Mutations in a nanobody modelled against an SRPBCC domain protein

Target, an SRPBCC domain-containing protein from Ornithinimicrobiaceae: MPVAAPPGGPIVTTNHTPVDDFTELVVHQQVAAPIADVWAAWTTVEGLVRWWWPHWPDTIYEMEAISGGRWSARSEEGQTGVEGEVVSVDEPHVLELTWRWDSEDSEDAVRVELAEIDGGTSVTVRHRTPSSGQDDYRQGWEFVLGNLQAALEAEAGAEAAT

Starting nanobody: EVQLAESGGGLVEPGGSLRLSCAASGRTISGLVMGWGRQAPGKQRELVATIYVNGITKYVDSVKGRFTISRDNAKNTVYLQMNSLKPEDTAVYYCNAVLPGRRFTVEDSWGQGTQVTVSS

The predicted pose of the binder on its target:
Amino acid sequence: MPVAAPPGGPIVTTNHTPVDDFTELVVHQQVAAPIADVWAAWTTVEGLVRWWWPHWPDTIYEMEAISGGRWSARSEEGQTGVEGEVVSVDEPHVLELTWRWDSEDSEDAVRVELAEIDGGTSVTVRHRTPSSGQDDYRQGWEFVLGNLQAALEAEAGAEAAT
Amino acid sequence: EVQLAESGGGLVEPGGSLRLSCAASGRTISGLVMGWGRQAPGKQRELVATIYVNGITKYVDSVKGRFTISRDNAKNTVYLQMNSLKPEDTAVYYCNAVLPGRRFTVEDSWGQGTQVTVSS
Repeated sequence: MPVAAPPGGPIVTTNHTPVDDFTELVVHQQVAAPIADVWAAWTTVEGLVRWWWPHWPDTIYEMEAISGGRWSARSEEGQTGVEGEVVSVDEPHVLELTWRWDSEDSEDAVRVELAEIDGGTSVTVRHRTPSSGQDDYRQGWEFVLGNLQAALEAEAGAEAAT
Repeated sequence: EVQLAESGGGLVEPGGSLRLSCAASGRTISGLVMGWGRQAPGKQRELVATIYVNGITKYVDSVKGRFTISRDNAKNTVYLQMNSLKPEDTAVYYCNAVLPGRRFTVEDSWGQGTQVTVSS
């Protein structure tokens, strides 16, 4: 005889049943710049302005790089916005964020890892998201990280030339 | 939406030079990442030169030092100066624009291409 639903069983099972698949996307980028400069590019509004969405110059940024702080990027021209909470900060190596698009209910997790390497900084982005849309995130991260590399290496080149 | 029209291809001897132009219309290219790709017969298209919003350029190793990408935002035009051309540079060359969209999407837009033939 199958066991009838015990008094506590249905509550526990409904609360423990996940309904979404999650995957982790990992994207790597090397930047020929000191780790402190790469860290500042991620953790300040002045940094983000240079590389996140330069194609939408109207973008408003928030970045409180402390545990419990807020971050966001929002553009009226792009009709898009993303926001979240800074979960943890281990300067200059780790920034952990939550991530939610304005029009969506799902919340992603993003971990940025910086490490010194010969000639610069290694950037690793780990983005945990529901499985749908993963190809868009890879393309998006590759795009903005390319902007990051270009912006910081231009500053290094300009300083060397003076 | 952006339309890209390449010109300046042709037949050239090894060691020669060509300058390709890409006229953009439909939107301004200031604020876009622009580039040039090429596709030789039987090969996949490869991006060979990129120019970023702040004017920084990047090249694949096989063209570094010989090719120069540049942009003129006032004319809405991108250029590729190709010097010291080699037979292995023979390909259809395509202008590229990277168009970011909503939700972190990225779309490449490509022109129709212009043939470059280095005979030898």

The site combined a helical stretch of the target, from Gln139 to Ala151, with nearby strands and loops bearing His55, Thr80, Trp101 and Glu104. The nanobody approached it mainly through CDR2 and CDR3. All structures and outcomes were computer predictions, with binding judged by a modelled interface score and never measured. Residues are numbered sequentially along each chain, without an antibody scheme. Each step mutated the best nanobody so far, called the template, and was compared with it.

In step 1, G101S made predicted binding weaker. Gly101 in CDR3 had only grazed target Trp56, and the serine variant could not be placed reliably. The loop may have needed glycine's backbone freedom.

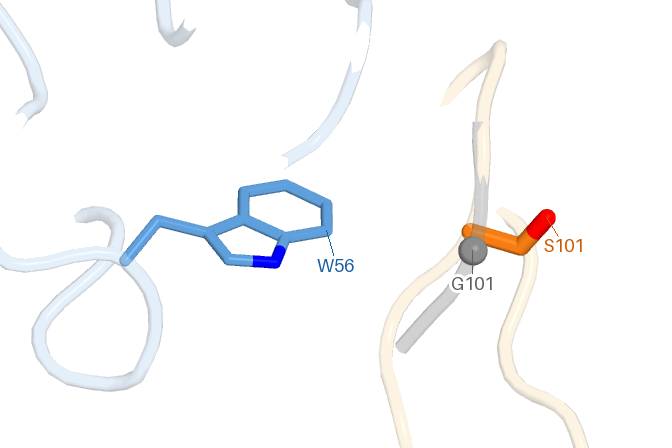
G101S beside target Trp56, with the old side chain gray, the new one orange and target residues blue. In every panel, a dashed line is a polar contact in that particular model; only those that persist from model to model count as bonds in the text.

Step 2 combined V33L and F104Y, and predicted binding was greatly reduced. Val33 in CDR1 had rested on target Phe143. Phe104 in CDR3 had filled a largely aromatic pocket formed by target Trp52, Trp99, Trp101, Tyr137, Gly140, Trp141 and Val144. No dependable pose emerged. A hydroxyl might fit that pocket poorly, but the larger leucine could also have interfered.

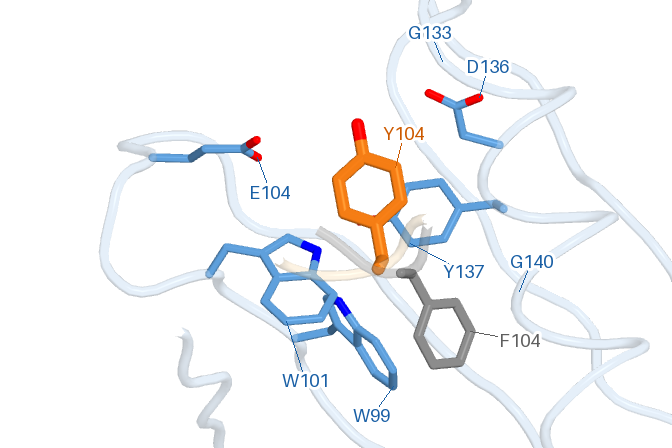
F104Y with target Trp99, Trp101, Tyr137 and Gly140.

P100L, in step 3, was predicted to be advantageous and entered the template. Like proline, leucine lay against target His55 and Phe143, perhaps fitting their rings better or relaxing CDR3. The gain came even though binder Thr105 lost contact with target Asp136, and binder Val106 with target Phe143.

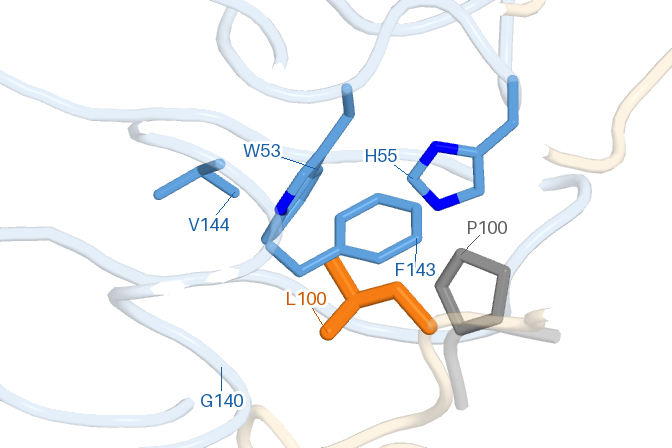
P100L with target His55 and Phe143.

Step 4 introduced L99F, which left predicted binding essentially unchanged, and it was not kept. Both side chains at this CDR3 position merely brushed target Phe143, while binder Tyr52 lost its contact with target Asn147.

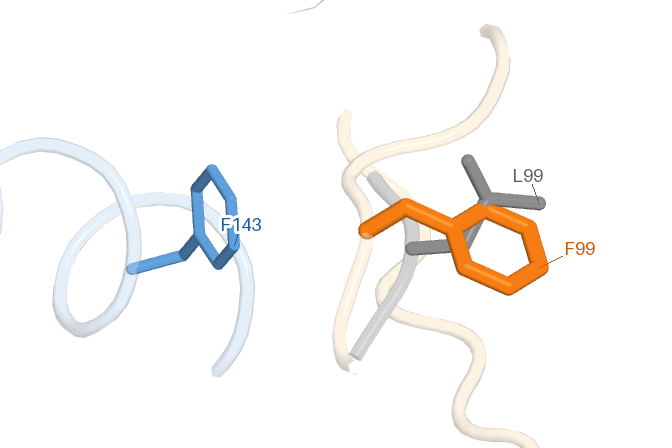
L99F near target Phe143.

The Y52F and L100V variant of step 5 was inferior by the score. In CDR2, Tyr52 had covered target Gly146, Asn147 and Ala150, whereas phenylalanine missed Gly146. Valine kept target Phe143 but exchanged packing on target His55 for a backbone hydrogen bond. Binder Leu99 reached His55, but binder Arg103 lost a hydrogen bond to target Tyr137. Either smaller side chain may have loosened the fit.

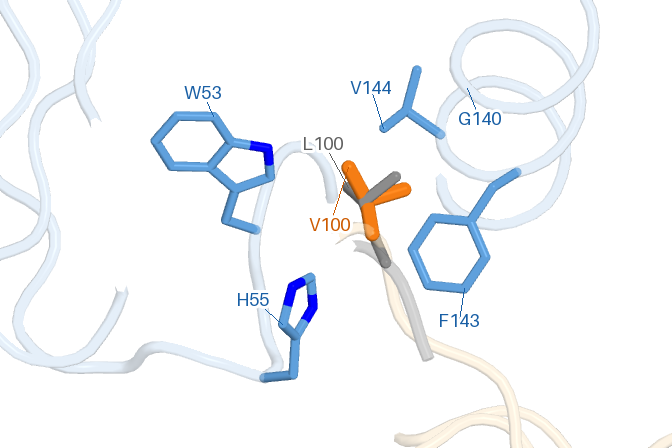
L100V with target His55 and Phe143.

With Y52K and I56L in step 6, predicted binding was weaker. Ile56 in CDR2 had lain on target Ala150 and Ala154, further along the helix under binder Tyr52. Neither replacement held a lasting contact, and binder Arg103 again lost its bond to target Tyr137. CDR2 apparently lost purchase on the helix.

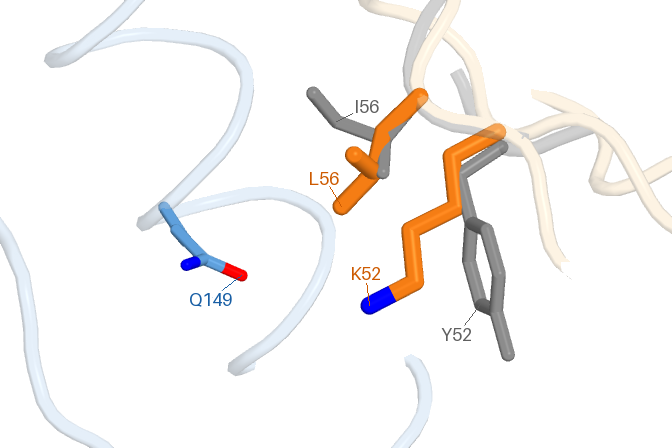
Y52K and I56L near target Gln149, with the old binder laid onto the new pose.

Step 7 paired V33Q with E107S and improved predicted binding, so both were carried forward. Glutamine leaned on target Phe143 as valine had, and position 107 in CDR3 made no persistent contact before or after. The contacts did not explain the gain.

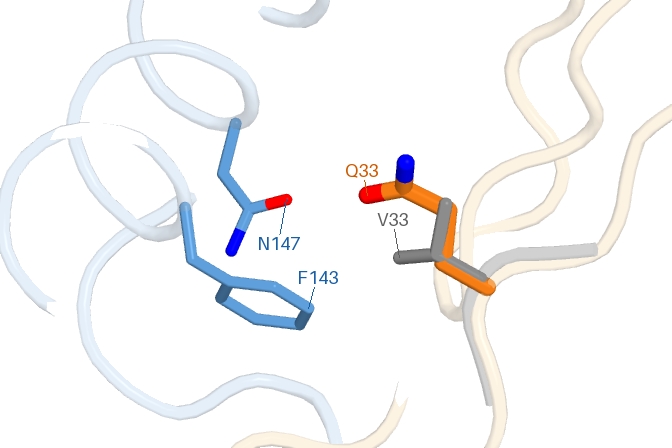
V33Q with target Phe143 and Asn147.

G101I and R102L, in step 8, were predicted to be severely damaging. Binder Gly101 had skimmed target Trp56 and binder Arg102 had lain against target Thr80, but the variant had no trustworthy pose. As in step 1, losing glycine may have strained the loop, although removing arginine could also have contributed.

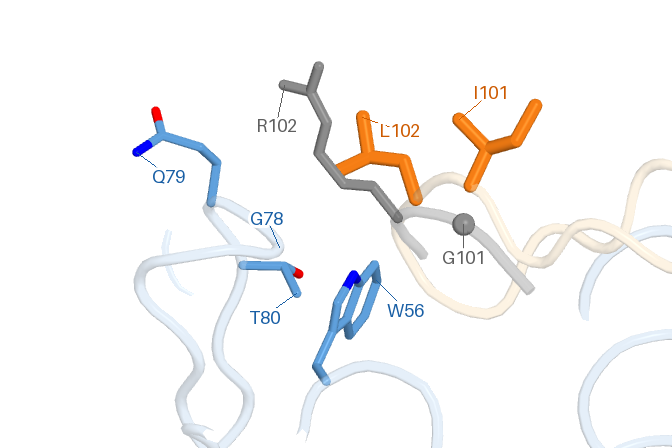
G101I and R102L with target Trp56, Gly78, Gln79 and Thr80.

Predicted binding was much weaker after Y52D and R103K in step 9. Aspartate gave up tyrosine's contacts with the target helix. In CDR3, lysine preserved arginine's packing on target Trp101 and salt bridge to target Glu104, but not its hydrogen bond to target Tyr137. Keeping the positive charge was insufficient in this pairing.

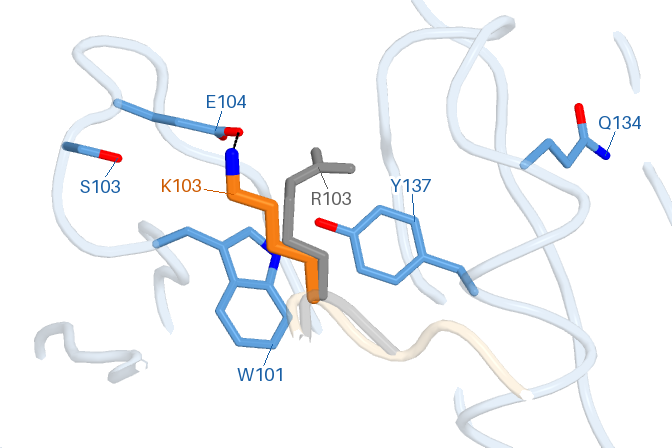
R103K with target Trp101, Glu104 and Tyr137.

Step 10, N54A with F104G, was far inferior by the score. Asn54 in CDR2 had lightly touched target Arg50 and Ala151, and alanine made no stable contact. Glycine only grazed target Trp101, Asp136 and Gly140. Emptying the aromatic pocket was probably the greater cost.

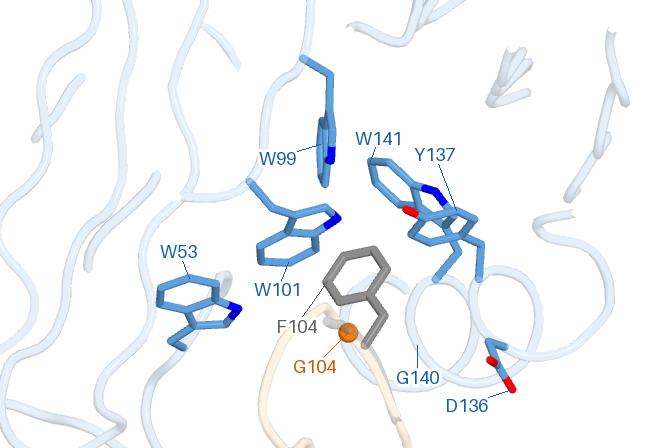
F104G with target Trp99, Trp101, Tyr137 and Trp141.

In step 11, R102Q and F104S sharply reduced predicted binding. Glutamine stayed on target Thr80 and added a hydrogen bond to the backbone of target Gly78. Serine, small and polar, reached only target Trp101 and Tyr137, a loss of packing that the new bond seemingly could not offset.

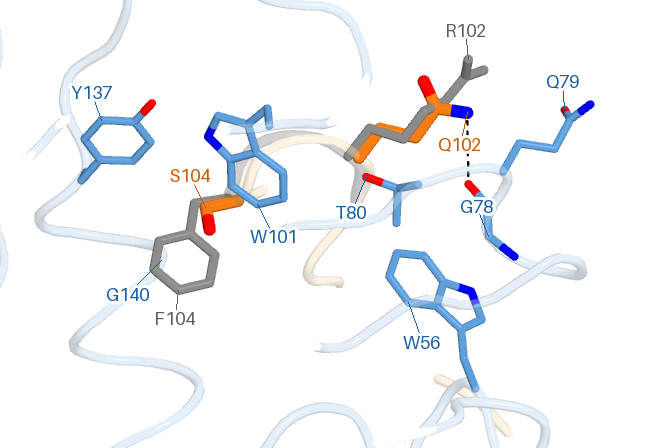
F104S and R102Q with target Gly78, Thr80, Trp101 and Tyr137.

G31R and L100R together, in step 12, were predicted to be highly damaging. Gly31 in CDR1 had just touched target His55. Binder Leu100 had hydrogen-bonded to His55 through its backbone and packed against both it and target Phe143. The variant's placement was uncertain, possibly because long, charged side chains crowded this patch.

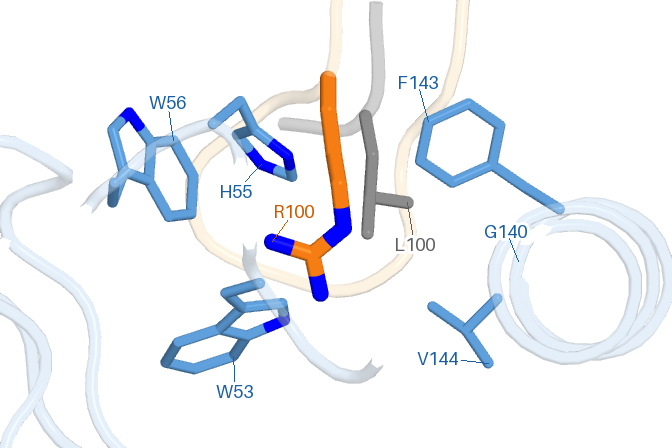
L100R with target Trp53, His55 and Phe143.

Step 13 brought R103Y and V106A, and predicted binding was much weaker. Tyrosine kept target Trp101 and hydrogen-bonded to target Ser103, but forfeited the salt bridge to target Glu104 and the bond to target Tyr137. Alanine still met target Gln139, as valine had, so losing arginine seemed the likelier cause.

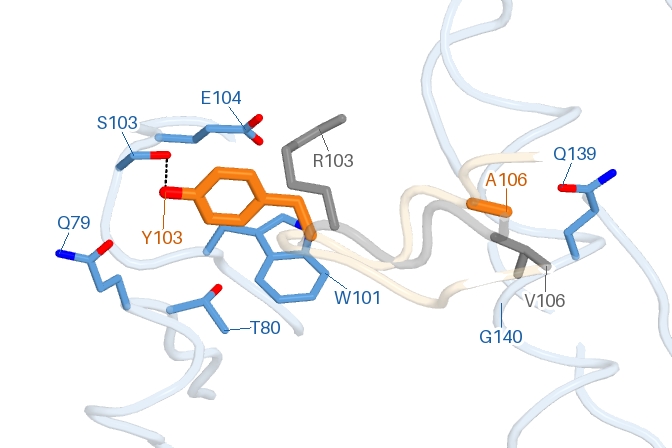
R103Y and V106A with target Trp101, Ser103, Glu104 and Gln139.

For V53S and F104G, in step 14, predicted binding was greatly reduced. Val53 in CDR2 had rested on target His55, while serine only brushed target Pro54. Glycine again left the pocket vacant, and new packing of binder Lys58 on target Gln149 apparently could not compensate.

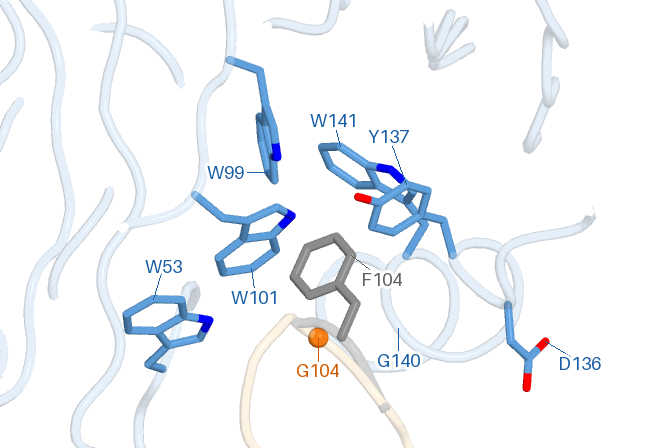
F104G with target Trp99, Trp101, Gly140 and Trp141.

Y52R with F104W proved far inferior by the score in step 15. Both the tyrosine on the target helix and the phenylalanine in the pocket were replaced, and no credible pose remained. Tryptophan may have been too bulky, though arginine could also have unseated CDR2.

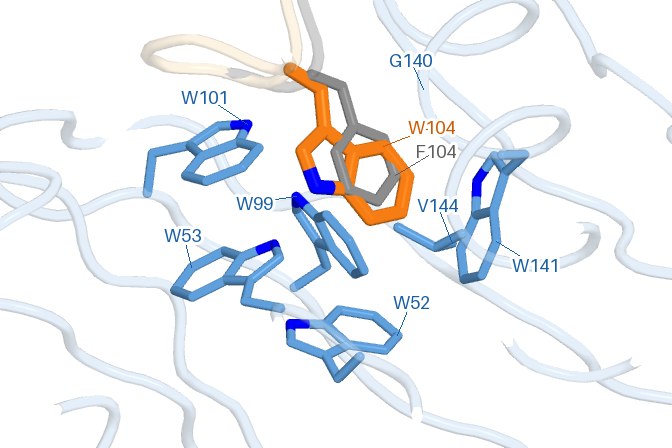
F104W with target Trp52, Trp99, Trp101 and Trp141.

Step 16 made N54V and V106L, which were predicted to be damaging. Valine packed against target Pro54, where asparagine had grazed target Arg50 and Ala151, and leucine reached target Phe143 as well as Gln139. However, binder Arg103 lost its bond to target Tyr137, which may have outweighed the extra nonpolar contact.

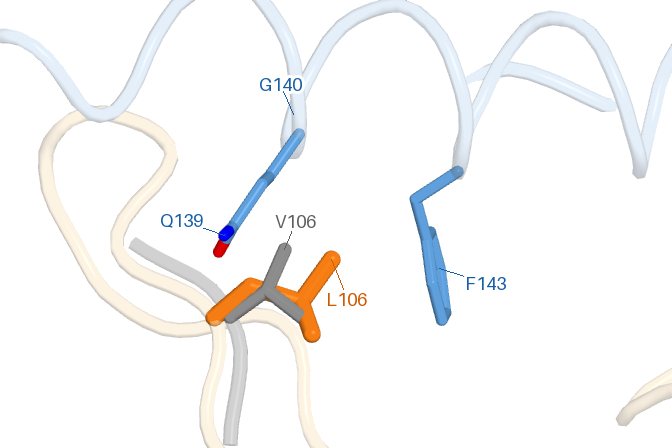
V106L with target Gln139 and Phe143.

K58L and F104Q, in step 17, reduced predicted binding. Lys58 in CDR2 had hydrogen-bonded to target Gln149 and lain on target Ala150, whereas leucine scarcely reached Gln149. Glutamine met only target Trp53 and Trp101, plausibly a poor substitute for a buried ring, although binder Arg103 gained a backbone hydrogen bond to target Thr80.

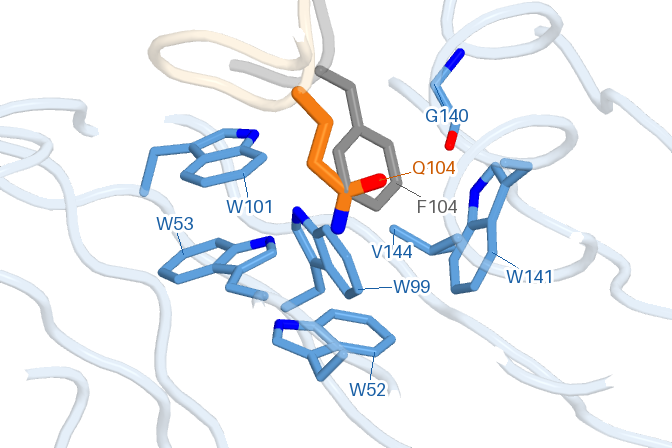
F104Q with target Trp53, Trp99, Trp101 and Trp141.

In step 18, I56G and L99F made predicted binding stronger, and both were kept. Glycine surrendered isoleucine's packing on target Ala150, Ala151 and Ala154, only skimming Ala150. Phenylalanine now lay against target His55 and Trp56, where leucine had merely brushed target Phe143. Binder Lys58 gained packing on target Gln149, and binder Arg102 bonded to the backbone of target Gln79. Since L99F alone had been neutral in step 4, its new contacts may have depended on I56G or on the mutations from step 7.

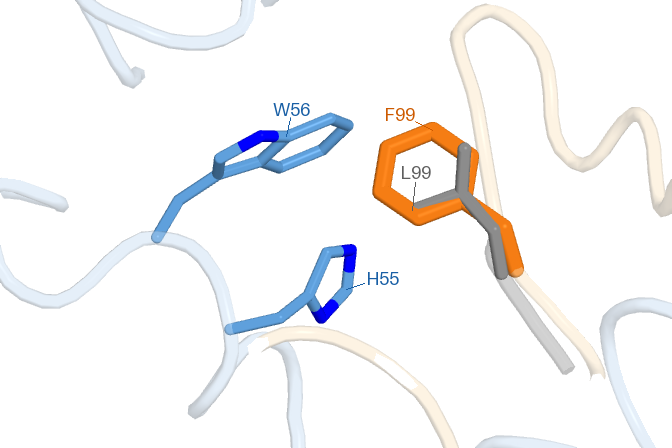
L99F with target His55 and Trp56.

The best design carried V33Q, I56G, L99F, P100L and E107S. Its modelled interface was confident, and its predicted binding was much stronger than that of the starting nanobody.

Final nanobody: EVQLAESGGGLVEPGGSLRLSCAASGRTISGLQMGWGRQAPGKQRELVATIYVNGGTKYVDSVKGRFTISRDNAKNTVYLQMNSLKPEDTAVYYCNAVFLGRRFTVSDSWGQGTQVTVSS

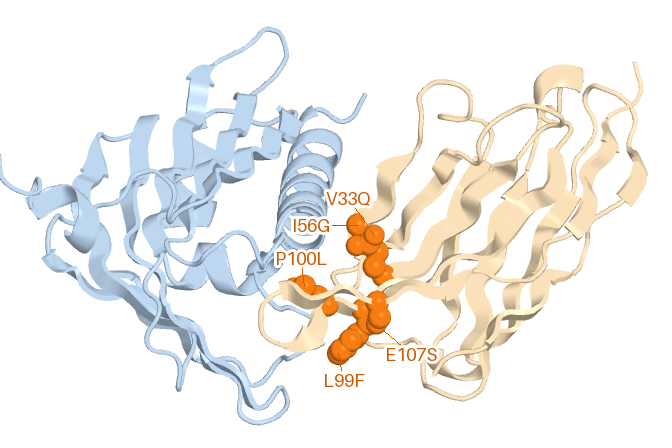
The whole final complex, with the target pale blue, the nanobody pale orange and side chains differing from the start as orange spheres.

Overall, the predictions favored a CDR3 with Phe104 in the target's aromatic pocket and Arg103 against target Trp101, Glu104 and Tyr137. They also favored nonpolar Leu100 on target His55 and Phe143, flexible Gly101 and, in the final background, aromatic Phe99 against target His55 and Trp56. In CDR2, the preferred arrangement had Tyr52 covering the small target residues Gly146 and Ala150, and polar Lys58 bonded to target Gln149, while bulk at position 56 was dispensable.

The changes to avoid were smaller, larger or more polar residues at binder position 104, charge at 52 or 100, and loss of Gly101 or Arg103. Most were tested only in pairs, so their individual costs remained inferences.